# Designing a minibinder against thiamine diphosphokinase

The target is thiamine diphosphokinase from the Bacteroidota/Chlorobiota group.

Target sequence: MRLSLQRNEIIFLALRQISDMKALIIANGKLPPQRIVRALVREADYIVCADGGANHARRLAITPDIIVGDFDSITTATKRFYKNVPHYPIADQNSTDLEKAIRFCIERKMGEANIIGAFGERLDHTTGSLGCFKKFRGEIVLRFIDKEAVVSLIVKKITMQTTIGEKISLIPLDRCEGVTTKHLKYAVRNGVLELGVQEGTSNVALANSVTVSVKKGTLLLYRFHGLGGRWQV

Starting binder, the first baseline: DVDEFYFSRTARILAKLYREEGDLERIEVGKRKAIFYFKDGDKMIQRLIRRRGKSYLVFDLGDEVLEFNLLETILKMRRR

Here is the predicted structure of the unmutated complex.
Amino acid sequence: MRLSLQRNEIIFLALRQISDMKALIIANGKLPPQRIVRALVREADYIVCADGGANHARRLAITPDIIVGDFDSITTATKRFYKNVPHYPIADQNSTDLEKAIRFCIERKMGEANIIGAFGERLDHTTGSLGCFKKFRGEIVLRFIDKEAVVSLIVKKITMQTTIGEKISLIPLDRCEGVTTKHLKYAVRNGVLELGVQEGTSNVALANSVTVSVKKGTLLLYRFHGLGGRWQV
Amino acid sequence: DVDEFYFSRTARILAKLYREEGDLERIEVGKRKAIFYFKDGDKMIQRLIRRRGKSYLVFDLGDEVLEFNLLETILKMRRR
């Protein structure tokens, strides 16, 4: 016999779900493979298109919950196709459409956002997109997913389940101090990583559990797809 | 309006959950009021109310009224 939930108990469950929302942001750059896009769509509680990202959504038959931006990159056909999808303009002329979409998610108290289409259009846009990890640190958990890897920020320490041989890169955006790794081929023990001085590119997992910690600085984690078919969102 | 976003999202989640329990007959959804009609003839009214600069989600079950400060509830539930 299954116990039924009371009507008031269901209210508490609903409130829990709104506080755990995971956003998917679709921007205008190159997308990862369609199987990854479909997995991200299935897991998303809310889908945001950043301007021309709506063109991608239409092509892939994805219905966004909202389109954010000034609509200068979205085609006339896509505007007509999504005429009933809410438009949220943001008047800040000093921010990119991706930044506007991330700020929209923060304003809506979303705990995390997966981002696709942030890379591969222009190199300077890719650099600016990675800067969002520093700009929005502590406000929202961001993951950028492209065709090769998932990029995330290491706040203090991460322990992750890995496949032996899995490729991992540690990329410092500034001087990262107190970096310590466990079970990576090229170990770091309370060391320094700094772009242009010593980077953590092309590392390899030696076990099914890898730990990375950092005491100070903005250290990015790249987890590469492909090996073992692993996908982690 | 960010409050109306969470109001609407909460109503959609509630409708789904009540349907999964086999309890919901129909729902009427407005911008700040949603009425849930249950199969036994009872109803619940969800409201978005602003008082003294704060926003609240209020759920009126008839014999019980539940009130939640919107921002505090979201922050508290996220930190579990």
């Amino acid at each position: 016999m299954r116990l039924s939930l009371q009507r008031n108990e269901i209210i508490f469950l609903a409130l829990r779900q709104i506080s755990d929302m995971k956003a998917l942001i679709i921007a205008n750059g190159k997308l990862p493979p369609q199987r990854i896009v479909r997995a991200l769509v299935r897991e998303a509680d809310y889908i945001v298109c950043a301007d021309g990202g709506a063109n991608h959504a239409r092509r892939l038959a994805i219905t966004p919950d909202i389109i954010v931006g000034d609509f200068d990159s979205i085609t006339t056909a896509t505007k007509r196709f999504y005429k009933n999808v809410p438009h949220y303009p943001i008047a800040d002329q000093n921010s990119t459409d991706l930044e506007k979409a991330i700020r929209f998610c923060i304003e809506r108290k979303m705990g995390e956002a997966n981002i696709i289409g942030a890379f591969g259009e222009r190199l300077d846009h890719t650099t600016g997109s990675l800067g969002c990890f520093k700009k929005f640190r502590g406000e929202i958990v961001l993951r950028f997913i492209d065709k090769e890897a998932v990029v995330s920020l290491i706040v203090k320490k991460i322990t992750m389940q890995t496949t032996i041989g899995e490729k991992i890169s540690l990329i410092p955006l500034d001087r990262c101090e107190g970096v310590t790794t466990k079970h990576l081929k090229y170990a770091v023990r309370n060391g320094v990583l700094e772009l242009g001085v010593q980077e953590g590119t092309s590392n390899v997992a030696l076990a099914n559990s890898v730990t990375v910690s950092v005491k100070k600085g903005t250290l990015l984690l790249y987890r590469f797809h492909g090996l073992g078919g692993r996908w982690q969102v | 309006d960010v409050d109306e976003f969470y109001f609407s999202r909460t109503a959609r989640i509630l409708a789904k959950l009540y349907r999964e329990e086999g309890d919901l007959e129909r729902i009427e959804v407005g911008k700040r009021k949603a009425i849930f009609y249950f199969k036994d003839g009872d109803k619940m009214i969800q409201r978005l109310i602003r008082r003294r600069g704060k926003s609240y989600l209020v759920f009126d079950l008839g014999d019980e009224v539940l009130e939640f400060n919107l921002l505090e509830t979201i922050l508290k539930m996220r930190r579990r």

All structures and binding outcomes here are computed predictions, with no measurements behind them.

## 1. F5L and L17Y

Both changes lie in the binder's first helix, where F5 rests against target M21, Y46, R108 and M110, and L17 against target I10, L13 and A14. In silico, the pair should leave affinity about the same, so the baseline stands.

The smaller leucine retains only M21, while the tyrosine keeps its predecessor's partners and reaches target Q17. A loss at one position may offset a gain at the other.

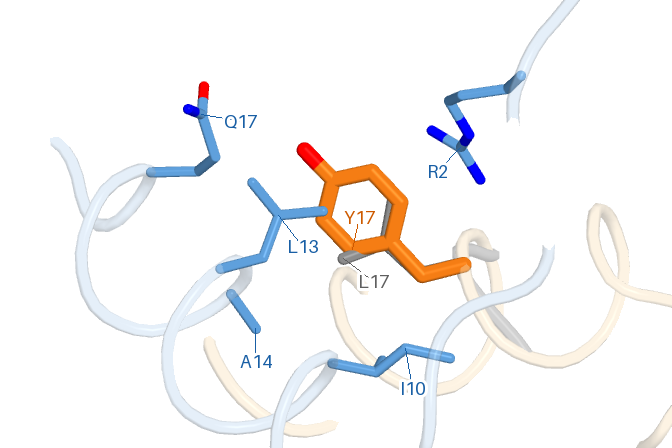
L17Y near target I10, L13, A14 and Q17, with the old binder overlaid on the new pose; the old side chain is gray, the new one orange and target residues blue. Here and below, any dashes link polar atoms that lie close in one sampled model; the text goes by what most predictions agree on, which may be fewer bonds.

## 2. F59D

F59, on the binder's fourth strand, lies against target I11 and L15. Introducing F59D should make predicted binding much weaker, and it is discarded.

No reliable complex emerges. The likely reason is that aspartate must shed water to sit on these hydrocarbon side chains, which offer its charge nothing in return.

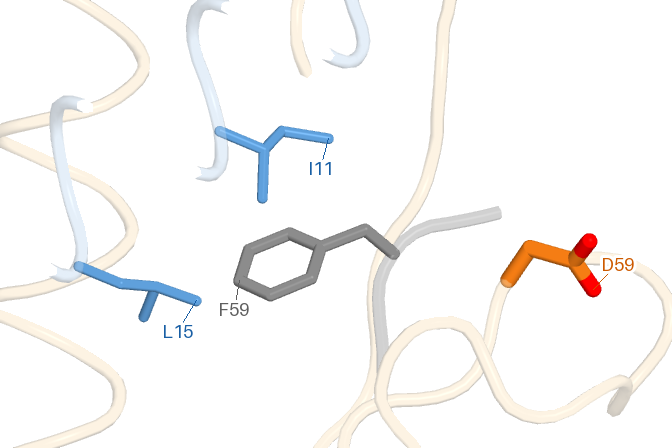
F59D beside target I11 and L15, with the variant overlaid on the baseline pose.

## 3. Y18F and D42N

Y18, in the binder's first helix, touches target R7 and I10 and hydrogen-bonds to the R7 backbone. D42, on the third strand, forms a salt bridge with R7. The candidate is predicted to associate more readily than the baseline and replaces it.

F18 keeps the packing without the hydrogen bond, and N42 only grazes R7. Binder M44, L61 and M77 gain contact with target I11, R7 and F12, respectively. Closer packing may outweigh the lost polar bonds, though neither change can be credited alone.

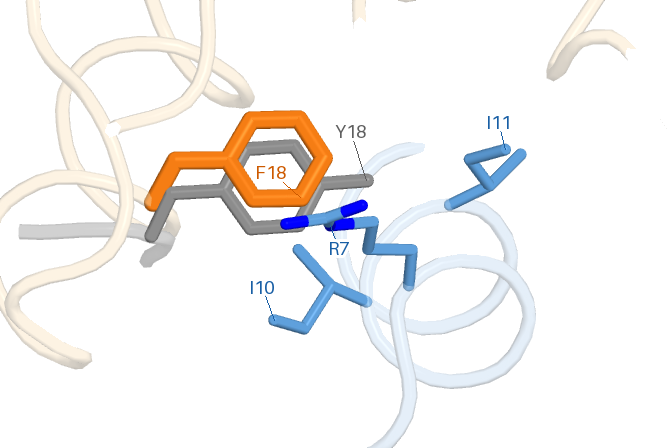
Y18F with target R7, I10 and I11.

## 4. Y6E and L17I

In the first helix, binder Y6 touches target I18, R108 and K109 and hydrogen-bonds to the R108 backbone, while L17 covers target I10, L13 and A14. After these changes, the binder is expected to hold on far more loosely, and neither is kept.

The model finds no dependable pose. Glutamate may be a poor substitute for a ring, despite the nearby positive charges, or isoleucine's branching may disturb the helix.

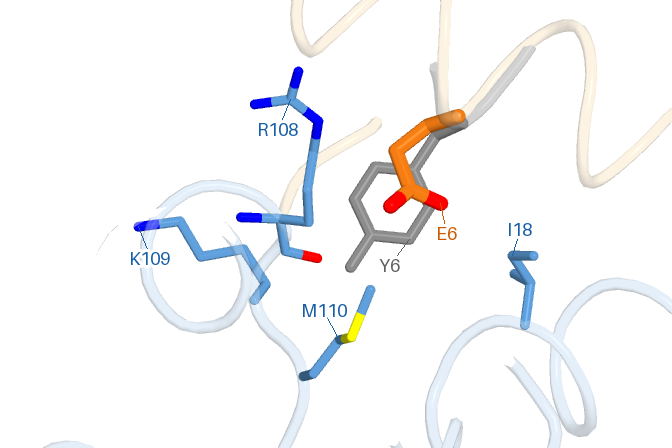
Y6E near target I18, R108 and K109, with the variant overlaid on the baseline pose.

## 5. Y6W and F38E

Binder Y6 again starts against target I18, R108 and K109, and F38, on the second strand, leans on target R7. Carrying both changes, the binder is predicted to attach about as firmly, so the baseline stays.

W6 preserves the bond to the R108 backbone and touches I18, M21 and K109. Binder E38 and D63 form salt bridges with R7 as D23 and D40 lose theirs, an exchange that seems to bring no net benefit.

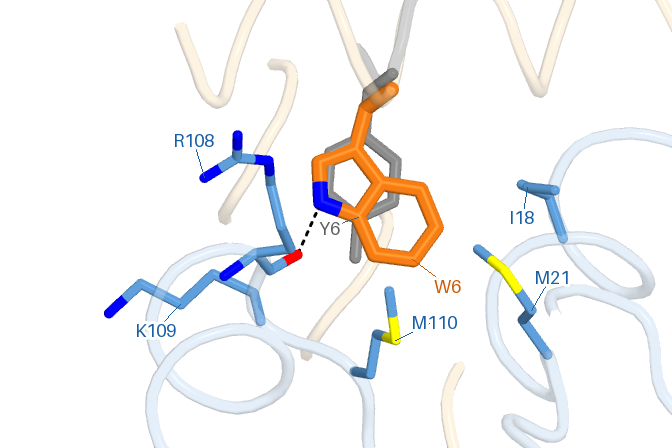
Y6W among target I18, M21, R108 and K109.

## 6. F5W and R9Q

Binder F5 sits against target M21, Y46, R108 and M110. One helical turn along, R9 touches target I18 and Y46, hydrogen-bonds to the D45 backbone and pairs with D65. In silico, these changes should raise affinity greatly, and the candidate becomes the baseline.

W5 exchanges M21 for I18 and F104 and adds a hydrogen bond to Y46. Q9 keeps the packing but loses the polar bonds. The broad indole, with its hydrogen-donating nitrogen, plausibly suits this patch, although glutamine may contribute too.

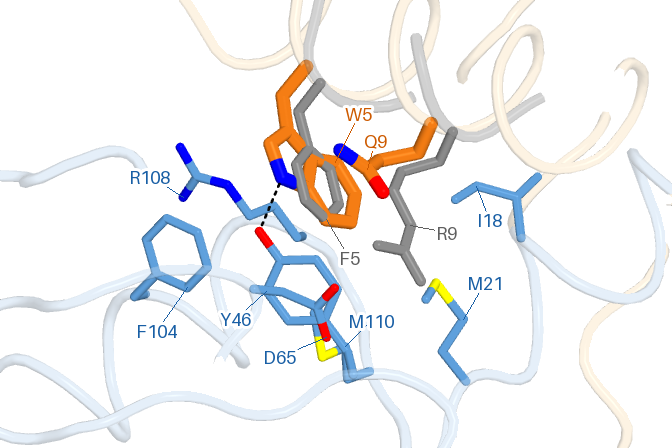
F5W and R9Q with target I18, M21, Y46, D65, F104, R108 and M110.

## 7. W5M

Binder W5 spans target I18, Y46, F104, R108 and M110 and hydrogen-bonds to Y46. Substituting methionine should make predicted binding much weaker, so tryptophan stays.

M5 still touches Y46, R108 and M110 but loses I18, F104 and the hydrogen bond. This lone change shows that W5 matters in the model, probably because the site rewards more than hydrophobicity.

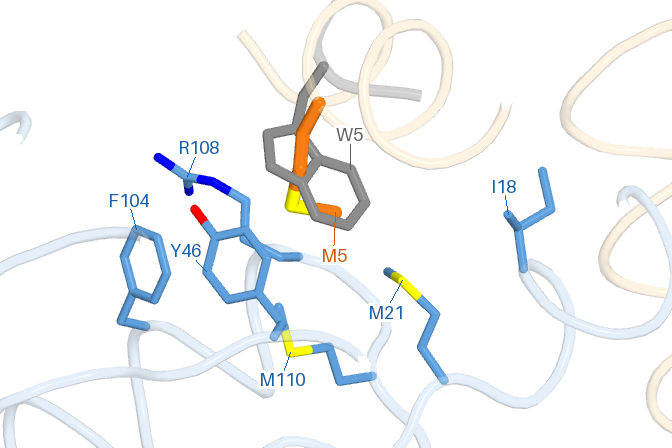
W5M among target I18, Y46, F104, R108 and M110.

## 8. E21D and F38Y

Binder E21, in the first helix, touches target I10 and hydrogen-bonds to the backbone of target L5; F38 rests on target R7. The candidate is expected to associate about as readily as the baseline and is not adopted.

The shorter D21 loses the bond and merely brushes I10, while Y38 still lies against R7. Neither the glutamate's reach nor the added hydroxyl appears decisive.

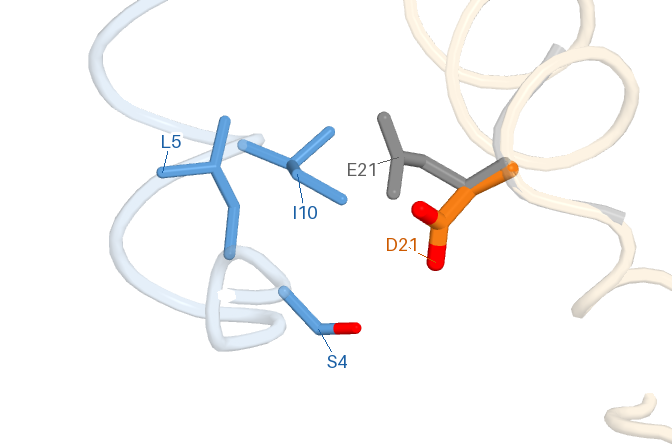
E21D near target S4, L5 and I10.

## 9. W5F and E64Q

Binder W5 bonds to target Y46 and packs across the surrounding patch, whereas E64, in a loop, only skims target N8. After both changes, the modelled binder holds on more loosely than the baseline, which is retained.

Q64 remains marginal. F5 touches M21, Y46, R108 and M110 but lacks I18, F104 and the hydrogen bond, making the loss of the indole the likelier cause.

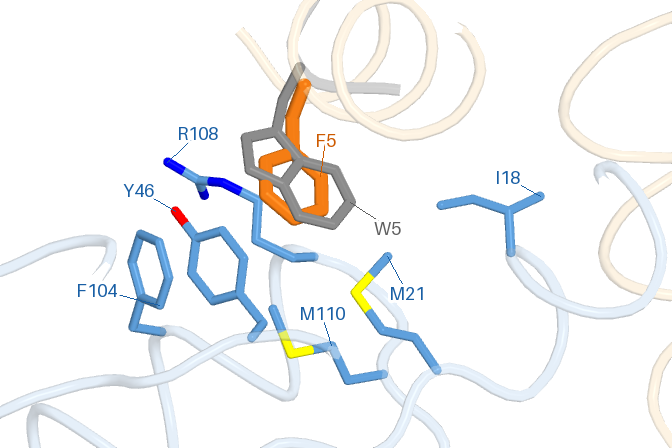
W5F among target M21, Y46, F104, R108 and M110.

## 10. L75Q

L75, in the binder's second helix, touches target K109. Carrying L75Q, the binder is expected to attach with roughly equal firmness, and the baseline is unchanged.

Q75 finds no lasting partner, and binder L71 also leaves K109. Packing on this flexible lysine from these positions seems to be worth little.

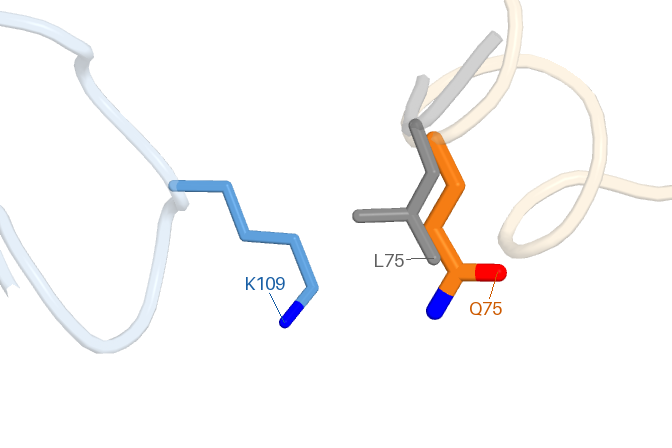
L75Q near target K109.

## 11. W5D and F38E

Binder W5 covers the patch around target Y46 and M110, and F38 lies on target R7. In silico, the changes should lower affinity sharply, and both are dropped.

The binder shifts. E38 pairs with R7, but D5 makes no stable contact, and binder V2 and Y6 lose their hold on R108. Since F38E was tolerated in candidate 5, the likelier cause is a small, charged residue replacing the indole.

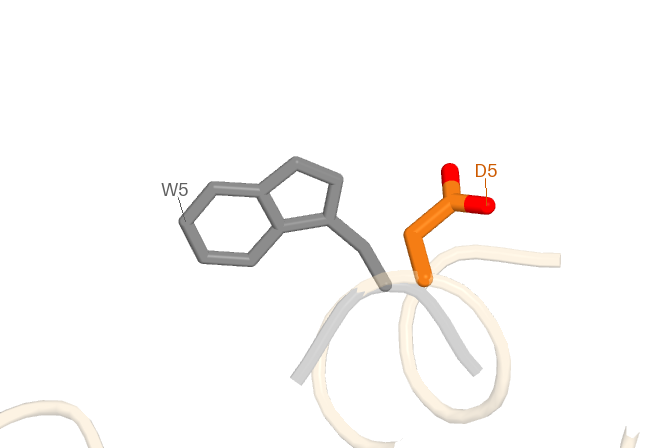
W5D, with the old binder overlaid on the new pose and no target residue close enough to draw.

## 12. W5Y and F59V

Binder W5 packs around and bonds to target Y46, while F59 covers target I11 and L15. Introducing the pair should make predicted binding far weaker, so the baseline remains.

No trustworthy pose results. Tyrosine may fail to replace the indole, and valine may be too short to cover the hydrophobic patch; their effects cannot be separated here.

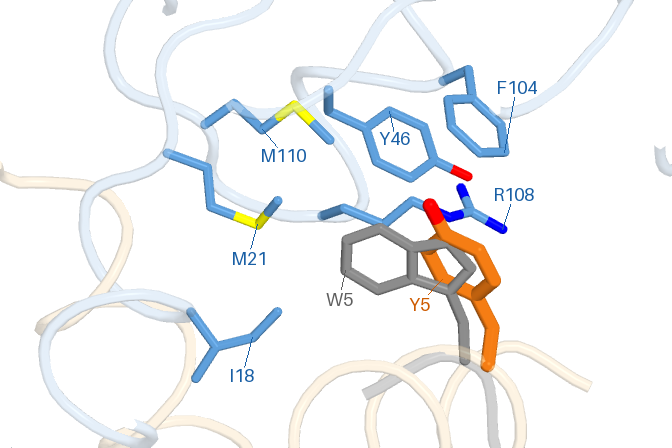
W5Y near target I18, Y46, F104 and M110, with the variant overlaid on the baseline pose.

## 13. D40R

D40, in a binder loop, forms a salt bridge with target R7. The charge-reversed candidate is predicted to associate about as readily as the baseline and is not carried forward.

R40 has no persistent target contact. Binder D23 also loses its bridge to R7, but D63 forms one, and the L61 backbone bonds to R7. The arginine apparently has interchangeable partners.

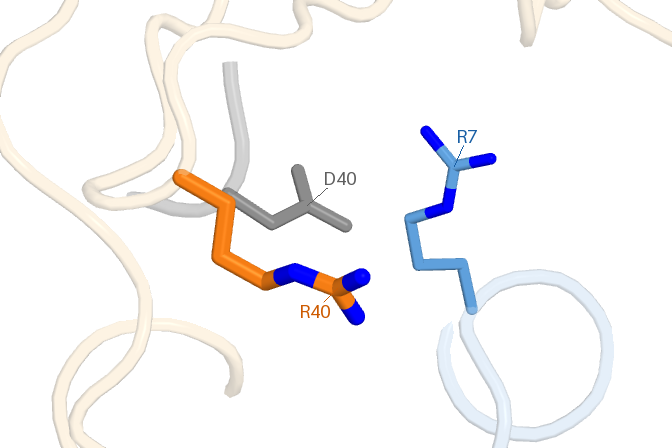
D40R near target R7.

## 14. W5Y and R80S

Binder W5 touches target I18, Y46, F104, R108 and M110, while the terminal R80 has no settled contact. After these changes, the binder is predicted to hold on much more loosely, and neither is kept.

S80 gains a hydrogen bond to target R16, but Y5 touches only M21 and Y46, without bonding to the latter. An aromatic ring with a hydrogen donor thus seems insufficient; the indole's shape probably matters.

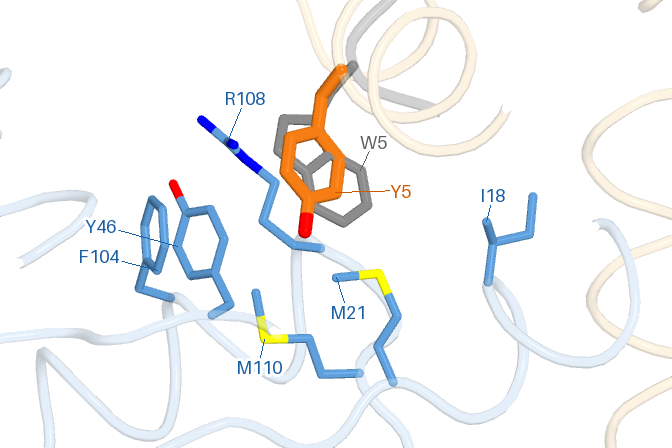
W5Y with target M21, Y46, F104, R108 and M110.

## 15. I13K and M77P

Binder I13, in the first helix, lies against target A14, Q17 and I18; M77, in the second, meets target F12, L15 and R16. Carrying both changes, the binder is expected to attach far less firmly, so the baseline stands.

K13 hydrogen-bonds to Q17 but loses I18, as do binder W5 and Q9. P77 makes no sustained contact. Lysine may unsettle the hydrophobic packing and proline may distort its helix, and either could explain the decline.

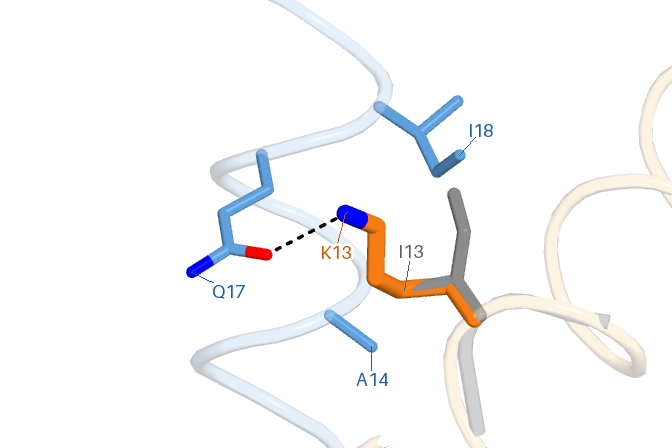
I13K with target A14, Q17 and I18.

## 16. Y6H

Binder Y6 touches target I18 and R108 and hydrogen-bonds to the R108 backbone. In silico, Y6H should raise affinity, and it enters the baseline.

The smaller ring keeps the same interactions. Binder R78 gains a bond to the backbone of target S19, while W5 loses I18, and L71 and L75 leave K109. These contacts do not clearly explain the gain.

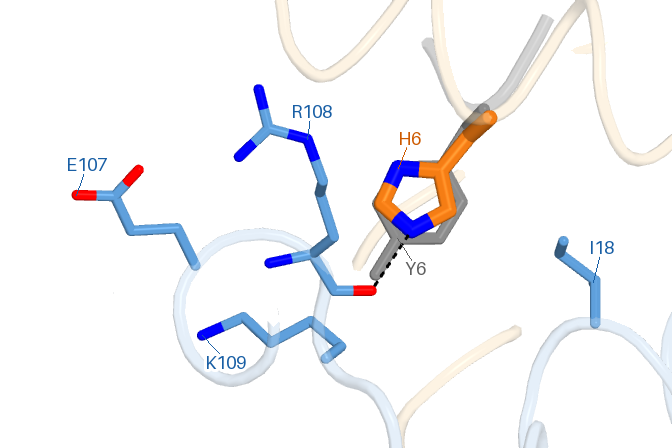
Y6H with target I18, E107, R108 and K109.

## The resulting design

Candidate 16 is the best overall, combining F5W, Y6H, R9Q, Y18F and D42N. Its interface is modelled with confidence, and it is predicted to bind far better than the starting design.

Final sequence: DVDEWHFSQTARILAKLFREEGDLERIEVGKRKAIFYFKDGNKMIQRLIRRRGKSYLVFDLGDEVLEFNLLETILKMRRR

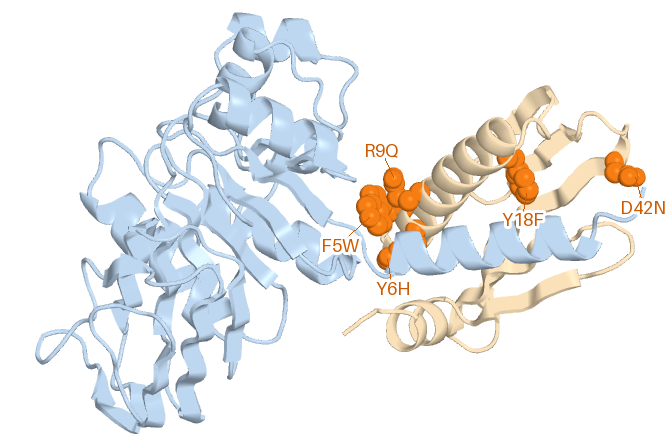
The final complex, with the target pale blue, the binder pale orange and side chains that differ from the start as orange spheres.

## What the target asks of a binder

The predictions favor tryptophan at binder position 5, packed against target Y46, R108 and M110 and hydrogen-bonded to Y46. Every candidate that replaces it fares worse. At position 6 they favor a ring that can bond to the target's R108 backbone, with histidine doing best. Glutamine at 9, phenylalanine at 18 and asparagine at 42 belong to favorable pairs, but their individual value is unresolved.

Along the target's helix from I10 to I18, the models favor hydrophobic cover, supplied by binder I13, L14, L17, F59, F68 and M77. Aspartate at 59 is the clearest thing to avoid there. Valine at 59, lysine at 13, proline at 77, isoleucine at 17 and glutamate at 6 are also suspect, though each appears only alongside another change.

Positions 21, 38, 40 and 75 look more forgiving, and no single salt bridge to target R7 seems essential. The predictions favor preserving the indole and the hydrophobic packing over adding polar bonds at the margins.